Q: The target is the acyl carrier protein from Candidatus Binatus sp.: MTNEAILEKVRSIVAEVSEVEVARVTLESSPTNLEEWDSLAQVNIVLSLEQEFGHQFSPEQIERMVSVEKILEVLTERPA

The starting antibody Fv is: VH: EVQLQQSGAELVKPGASVKISCKASGYTFTSYNMNWVKQSRGKSLEWIGYINPANGNTNYNQRFKGKATLTVDKSSSTAYIQLNSLTSEDSAVYYCARVLEEFNFALAYWGQGTSVTVSS VL: DIVMTQTTSSLSASLGDRVTISCRASQDIYGDLNWYQQKPDGTVKLLLYYGDELFSGVPSRFSGSGSGTDYSLTISNLEPEDIATYYCQQSFMLPRTFGGGTKLEIK

A: Every structure and every effect on binding described here comes from computation, not experiment.

Q: With each chain numbered sequentially, the first mutant combines VH E102P and VL M93Y. E102 hydrogen-bonds to target H55, while M93 only grazes target S12, E16 and E52. Is this a stronger partner than the starting design, our reference?

A: No, it is predicted to be a much weaker one, with no reliable binding pose. Proline cannot make the glutamate's hydrogen bond and may distort CDR-H3, while tyrosine adds bulk to CDR-L3. Either could be responsible.

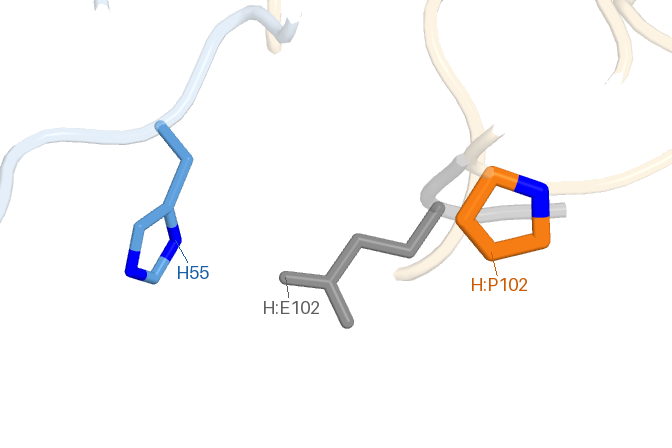
VH E102P beside target H55, with the old side chain in gray, the new one in orange and target residues in blue. The close-ups each come from a single predicted structure, whose polar contacts are dashed; a bond that most other predictions lack is treated as absent in the text.

Q: VH Y50, in CDR-H2, hydrogen-bonds to the backbone of target Q51 and rests on G54. What happens to binding with VH Y50N?

A: Predicted binding decreases sharply, and the complex becomes uncertain. Asparagine is probably too short to reach that backbone, and it has no ring to cover the surface that the glycine leaves exposed.

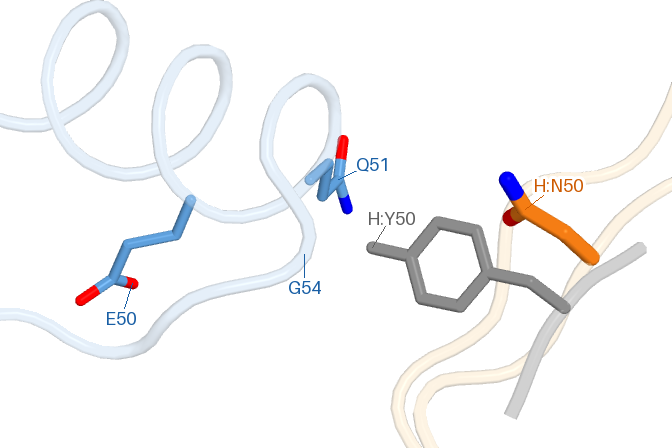
VH Y50N with target E50, Q51 and G54.

Q: VL Y50 lies against target M1 and T2, and the backbone of VL S91 hydrogen-bonds to target K9. Evaluate VL Y50H with VL S91K.

A: It probably underperforms the reference by a wide margin, and no dependable pose emerges. Histidine offers less packing surface, and lysine brings a long, positive side chain near target K9. Their effects cannot be separated.

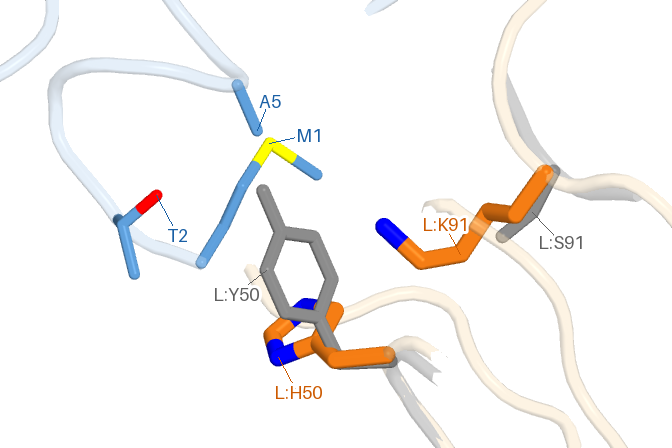
VL S91K and Y50H laid onto the reference pose, with target M1, T2 and A5.

Q: VL Y30 packs against target E8. VL R96 sits near the like-charged target K9, forms a salt bridge with E52 and hydrogen-bonds to its backbone. Does VL Y30D with VL R96G make a stronger partner?

A: No, a far weaker one is predicted, without a trustworthy pose. Aspartate puts negative charge beside target E8, and glycine removes the side chain that holds E52. Both are plausible costs.

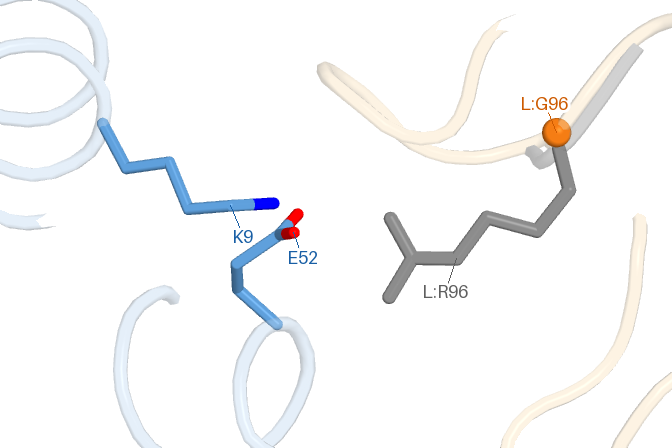
VL R96G laid onto the reference pose, with target K9 and E52.

Q: VH F105, in CDR-H3, sits against target M1 and F53. What does VH F105Y do to binding?

A: Modelled binding drops steeply, and the antibody cannot be placed with confidence. The only addition is a hydroxyl, which suggests that this hydrophobic spot lacks the room or the polar partner for one.

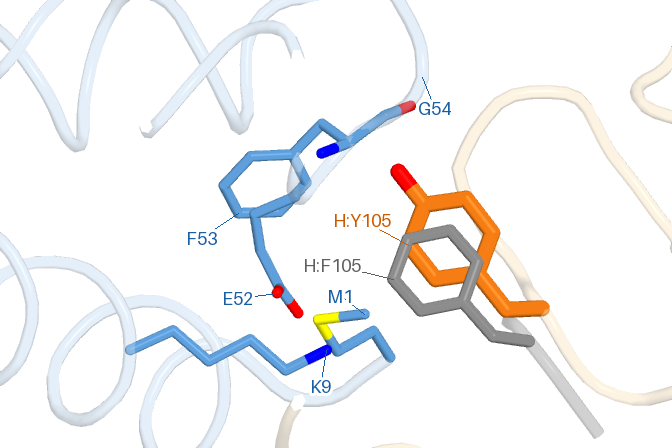
VH F105Y with target M1, K9, E52, F53 and G54.

Q: How does VH F105K, replacing that same ring against target M1 and F53, compare with the reference?

A: It probably underperforms heavily, again with no settled pose. Lysine gives up the ring and brings charge to nonpolar neighbors. Together with the tyrosine result, this suggests the position needs a wholly nonpolar side chain.

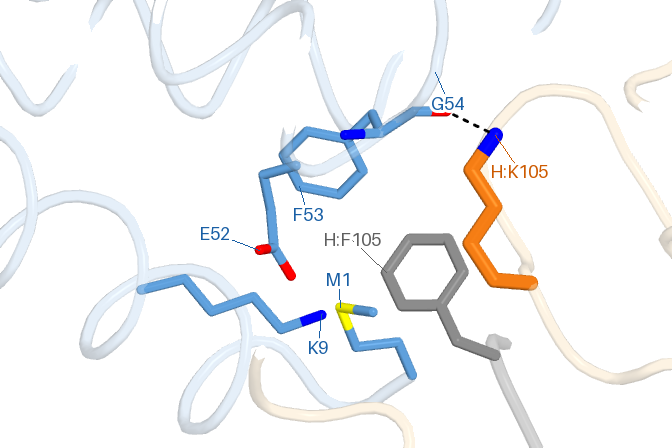
VH F105K with target M1, K9, E52, F53 and G54.

Q: VH N33 just brushes target F53 and G54, and VL Y30 covers target E8. Does VH N33G with VL Y30N give the target a stronger partner?

A: No, the prediction is a much weaker one, with its placement unresolved. Losing the ring over target E8 may matter, as may a more flexible CDR-H1, but this pair cannot tell us which.

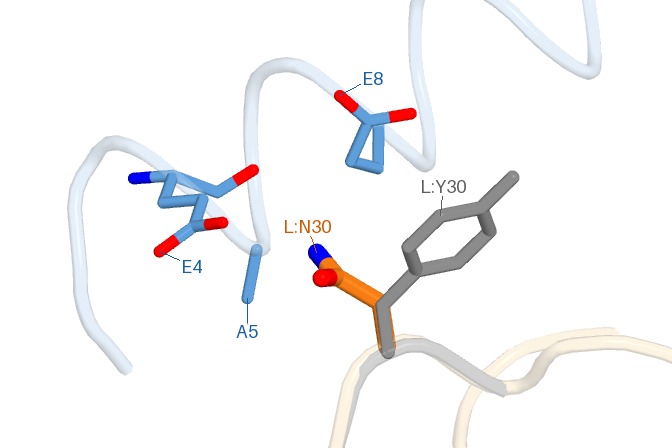
VL Y30N laid onto the reference pose, with target E4, A5 and E8.

Q: VH E102 bonds to target H55. VL F92 lies across target E8, K9 and S12, with its backbone hydrogen-bonded to K9. What happens with VH E102G and VL F92L together?

A: Predicted binding decreases, and the pose is uncertain. Glycine has no side chain to offer target H55, and leucine may cover the helix less well than a flat ring. Neither can be singled out.

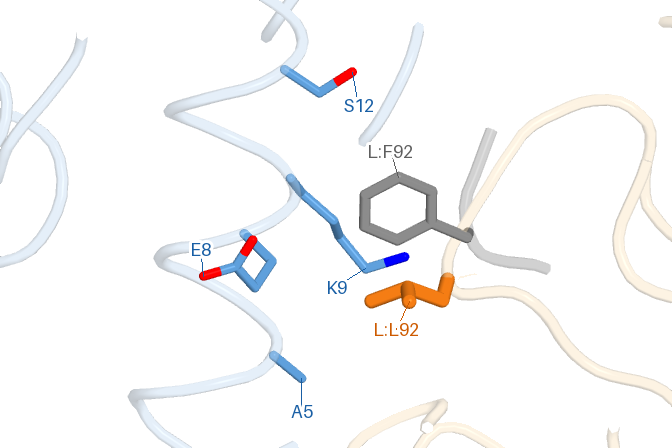
VL F92L with target A5, E8, K9 and S12.

Q: Evaluate VL Y30K on its own, in place of the tyrosine that rests on target E8.

A: It probably falls far short of the reference and yields no convincing pose. Lysine could in principle pair with the glutamate, so the result suggests that the ring's packing matters more here than an opposite charge.

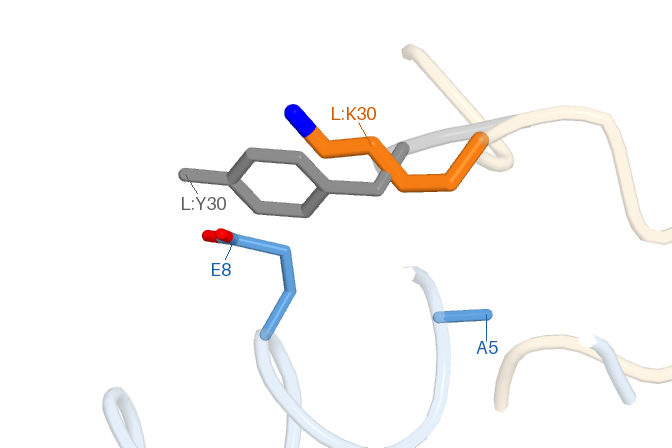
VL Y30K with target A5 and E8.

Q: VL S91, in CDR-L3, meets target K9 through its backbone. Does VL S91T make a stronger partner?

A: Yes, a much stronger one is predicted, and it becomes the reference. Threonine keeps the same backbone hydrogen bond and adds no target contact, so the contacts do not explain the gain. Its small, branched side chain may steady the loop.

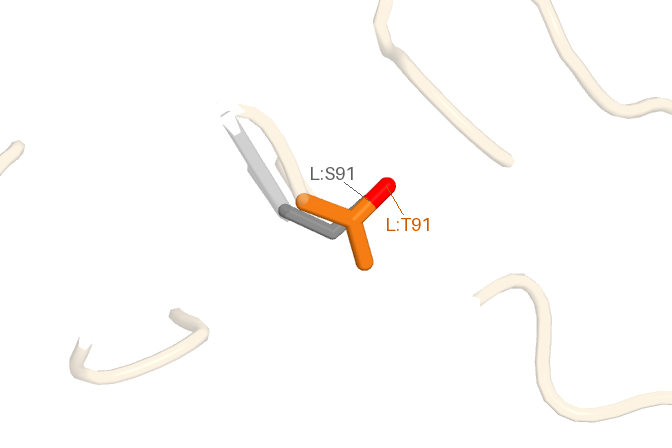
VL S91T, with no target residue close enough to be drawn.

Q: Suppose we add VH E102R and VL Y30F, changing the residues that touch target H55 and E8, respectively. What happens to binding?

A: Predicted binding increases, and both substitutions join VL S91T in the reference. VH R102 hydrogen-bonds to the backbone of target E77 and packs against P79, while VL F30 keeps a ring on target E8. Arginine's reach and charge may suit this acidic target, and the tyrosine hydroxyl appears dispensable, though neither substitution is isolated.

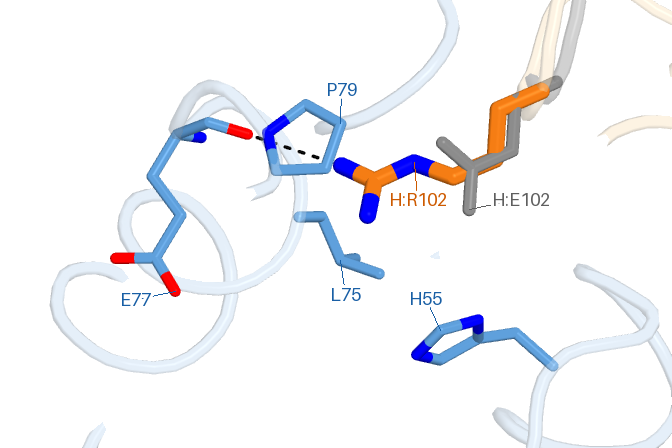
VH E102R with target H55, L75, E77 and P79.

Q: VL R96 still holds target E52 by both side chain and backbone, close to the positive K9. How does VL R96N compare with the reference?

A: It probably underperforms by a long way. Asparagine makes no lasting target contact. Three other links also disappear: VH N59 to target Q51, and both VL D32 and VL T91 to target K9. CDR-H3 gains contacts with target M1 and H55, but these do not compensate. The arginine seems to anchor the surrounding polar network, outweighing any repulsion from K9.

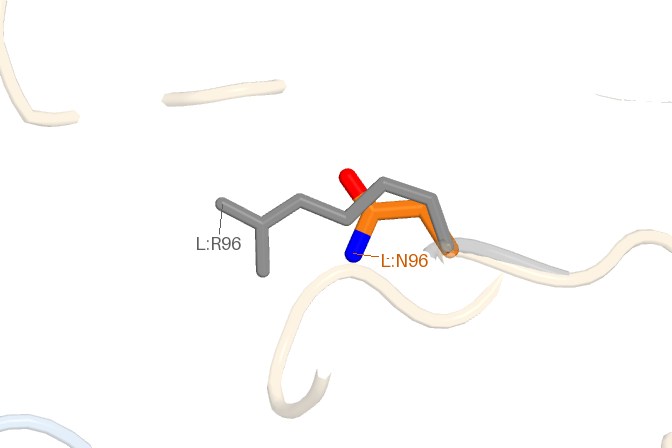
VL R96N, with the reference binder laid onto the mutant's pose and no target residue close enough to be drawn.

Q: VL L94 nestles against target Q51 and E52. Is VL L94N a stronger partner?

A: No, it is computed to be far weaker. Asparagine only skims target E52. VH N59 loses its bond to target Q51, and VL R96 loses its bond to the E52 backbone and shifts away from K9, although VH Y50 gains a bond to the target G54 backbone. Leucine likely fits against the nonpolar stems of Q51 and E52 and keeps neighboring bonds aligned.

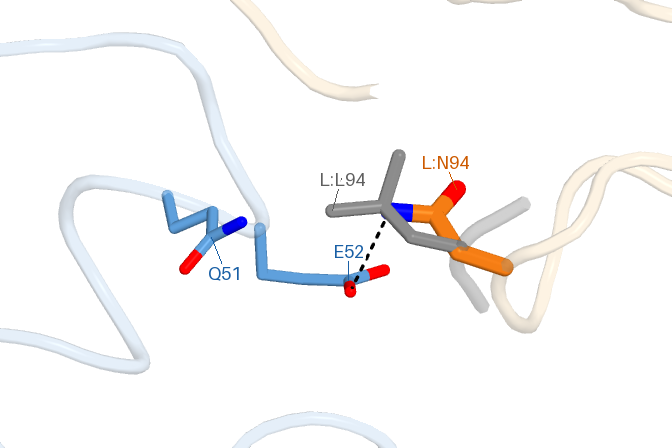
VL L94N with target Q51 and E52.

Q: VH E101 has only a glancing contact with target M1, and VH F103 now packs against target F53, H55 and L75. What do VH E101G and VH F103L do to binding?

A: Modelled binding increases, so both are carried into the reference. G101 has no persistent target contact, and L103 settles against target I6, F53 and T76. VH R102 gains hydrogen bonds from its backbone to target H55, and to the backbone of target L75. Leucine may fit this hydrophobic patch better, or glycine may let the loop adjust while removing a negative charge. The gain belongs to the pair.

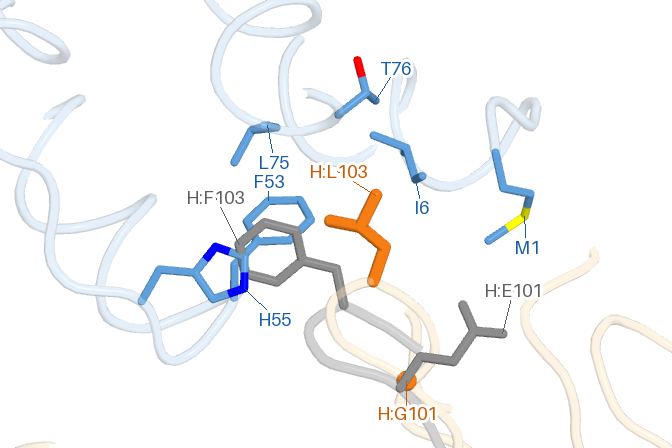
VH F103L and E101G with target M1, I6, F53, H55, L75 and T76.

Q: VH R102 now packs against target H55 and P79, and hydrogen-bonds to H55 and the backbones of L75 and E77. Evaluate VH R102V.

A: It probably underperforms the reference. Valine loses those contacts and merely grazes target F53. It seems to lack the length and hydrogen-bond donors needed to engage the target's C-terminal stretch.

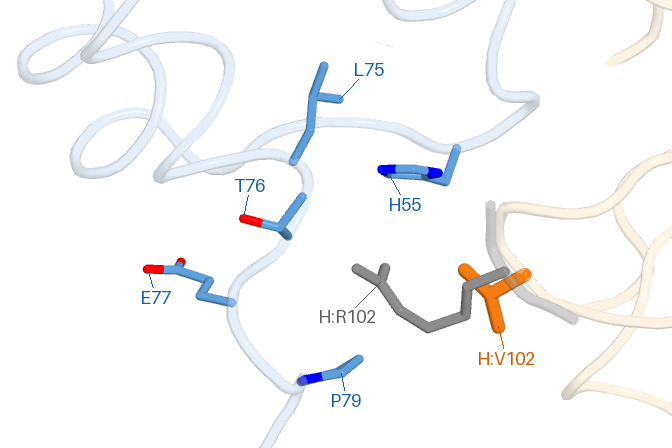
VH R102V with target H55, L75, T76, E77 and P79.

Q: VH N33 now hydrogen-bonds to the backbone of target G54, and VL F30 rests on target E8. Does VH N33D with VL F30I give a stronger partner?

A: No, a much weaker one is expected, with no reliable pose. Aspartate cannot donate a hydrogen bond to a backbone carbonyl as asparagine can, and isoleucine lacks the flat aromatic face. Either or both may be at fault.

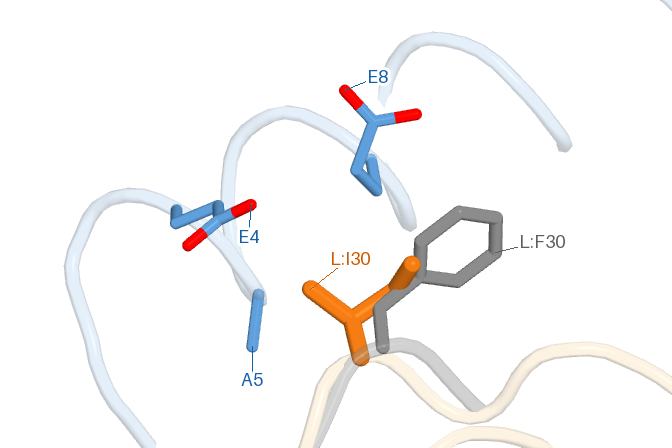
VL F30I with target E4, A5 and E8.

Q: Which design is best overall?

A: The one carrying VH E101G, E102R and F103L with VL Y30F and S91T. It is predicted to bind far better than the starting design, with a confidently modelled interface: VH: EVQLQQSGAELVKPGASVKISCKASGYTFTSYNMNWVKQSRGKSLEWIGYINPANGNTNYNQRFKGKATLTVDKSSSTAYIQLNSLTSEDSAVYYCARVLGRLNFALAYWGQGTSVTVSS VL: DIVMTQTTSSLSASLGDRVTISCRASQDIFGDLNWYQQKPDGTVKLLLYYGDELFSGVPSRFSGSGSGTDYSLTISNLEPEDIATYYCQQTFMLPRTFGGGTKLEIK

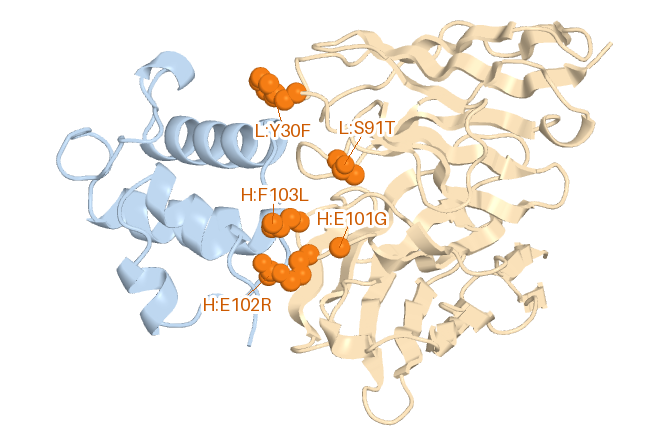
The final complex, with the target in pale blue, the binder in pale orange and side chains that differ from the start as orange spheres.

Q: What does this target want from a binder?

A: The predictions favor nonpolar packing around target F53, supplied by phenylalanine at VH 105 and leucine at VH 103, the latter supported only together with glycine at VH 101. They favor arginine at VH 102 to reach the backbone near the target's C-terminus. Along target Q51 to G54, they favor tyrosine at VH 50, leucine at VL 94 and arginine at VL 96, with asparagines at VH 33, 52, 55 and 59 adding hydrogen bonds from Q51 to Q56.

On the target's first helix, the preferred design places aromatic rings at VL 30 and VL 92 against E8. It holds K9 with VL D32 and the backbone of VL 91, where threonine is favored.

The predictions argue against a hydroxyl or charge at VH 105, shorter side chains at VH 50, VH 102 or VL 96, and a polar replacement at VL 94. Every mutant lacking a ring at VL 30 also fares poorly, though only lysine is assessed there alone.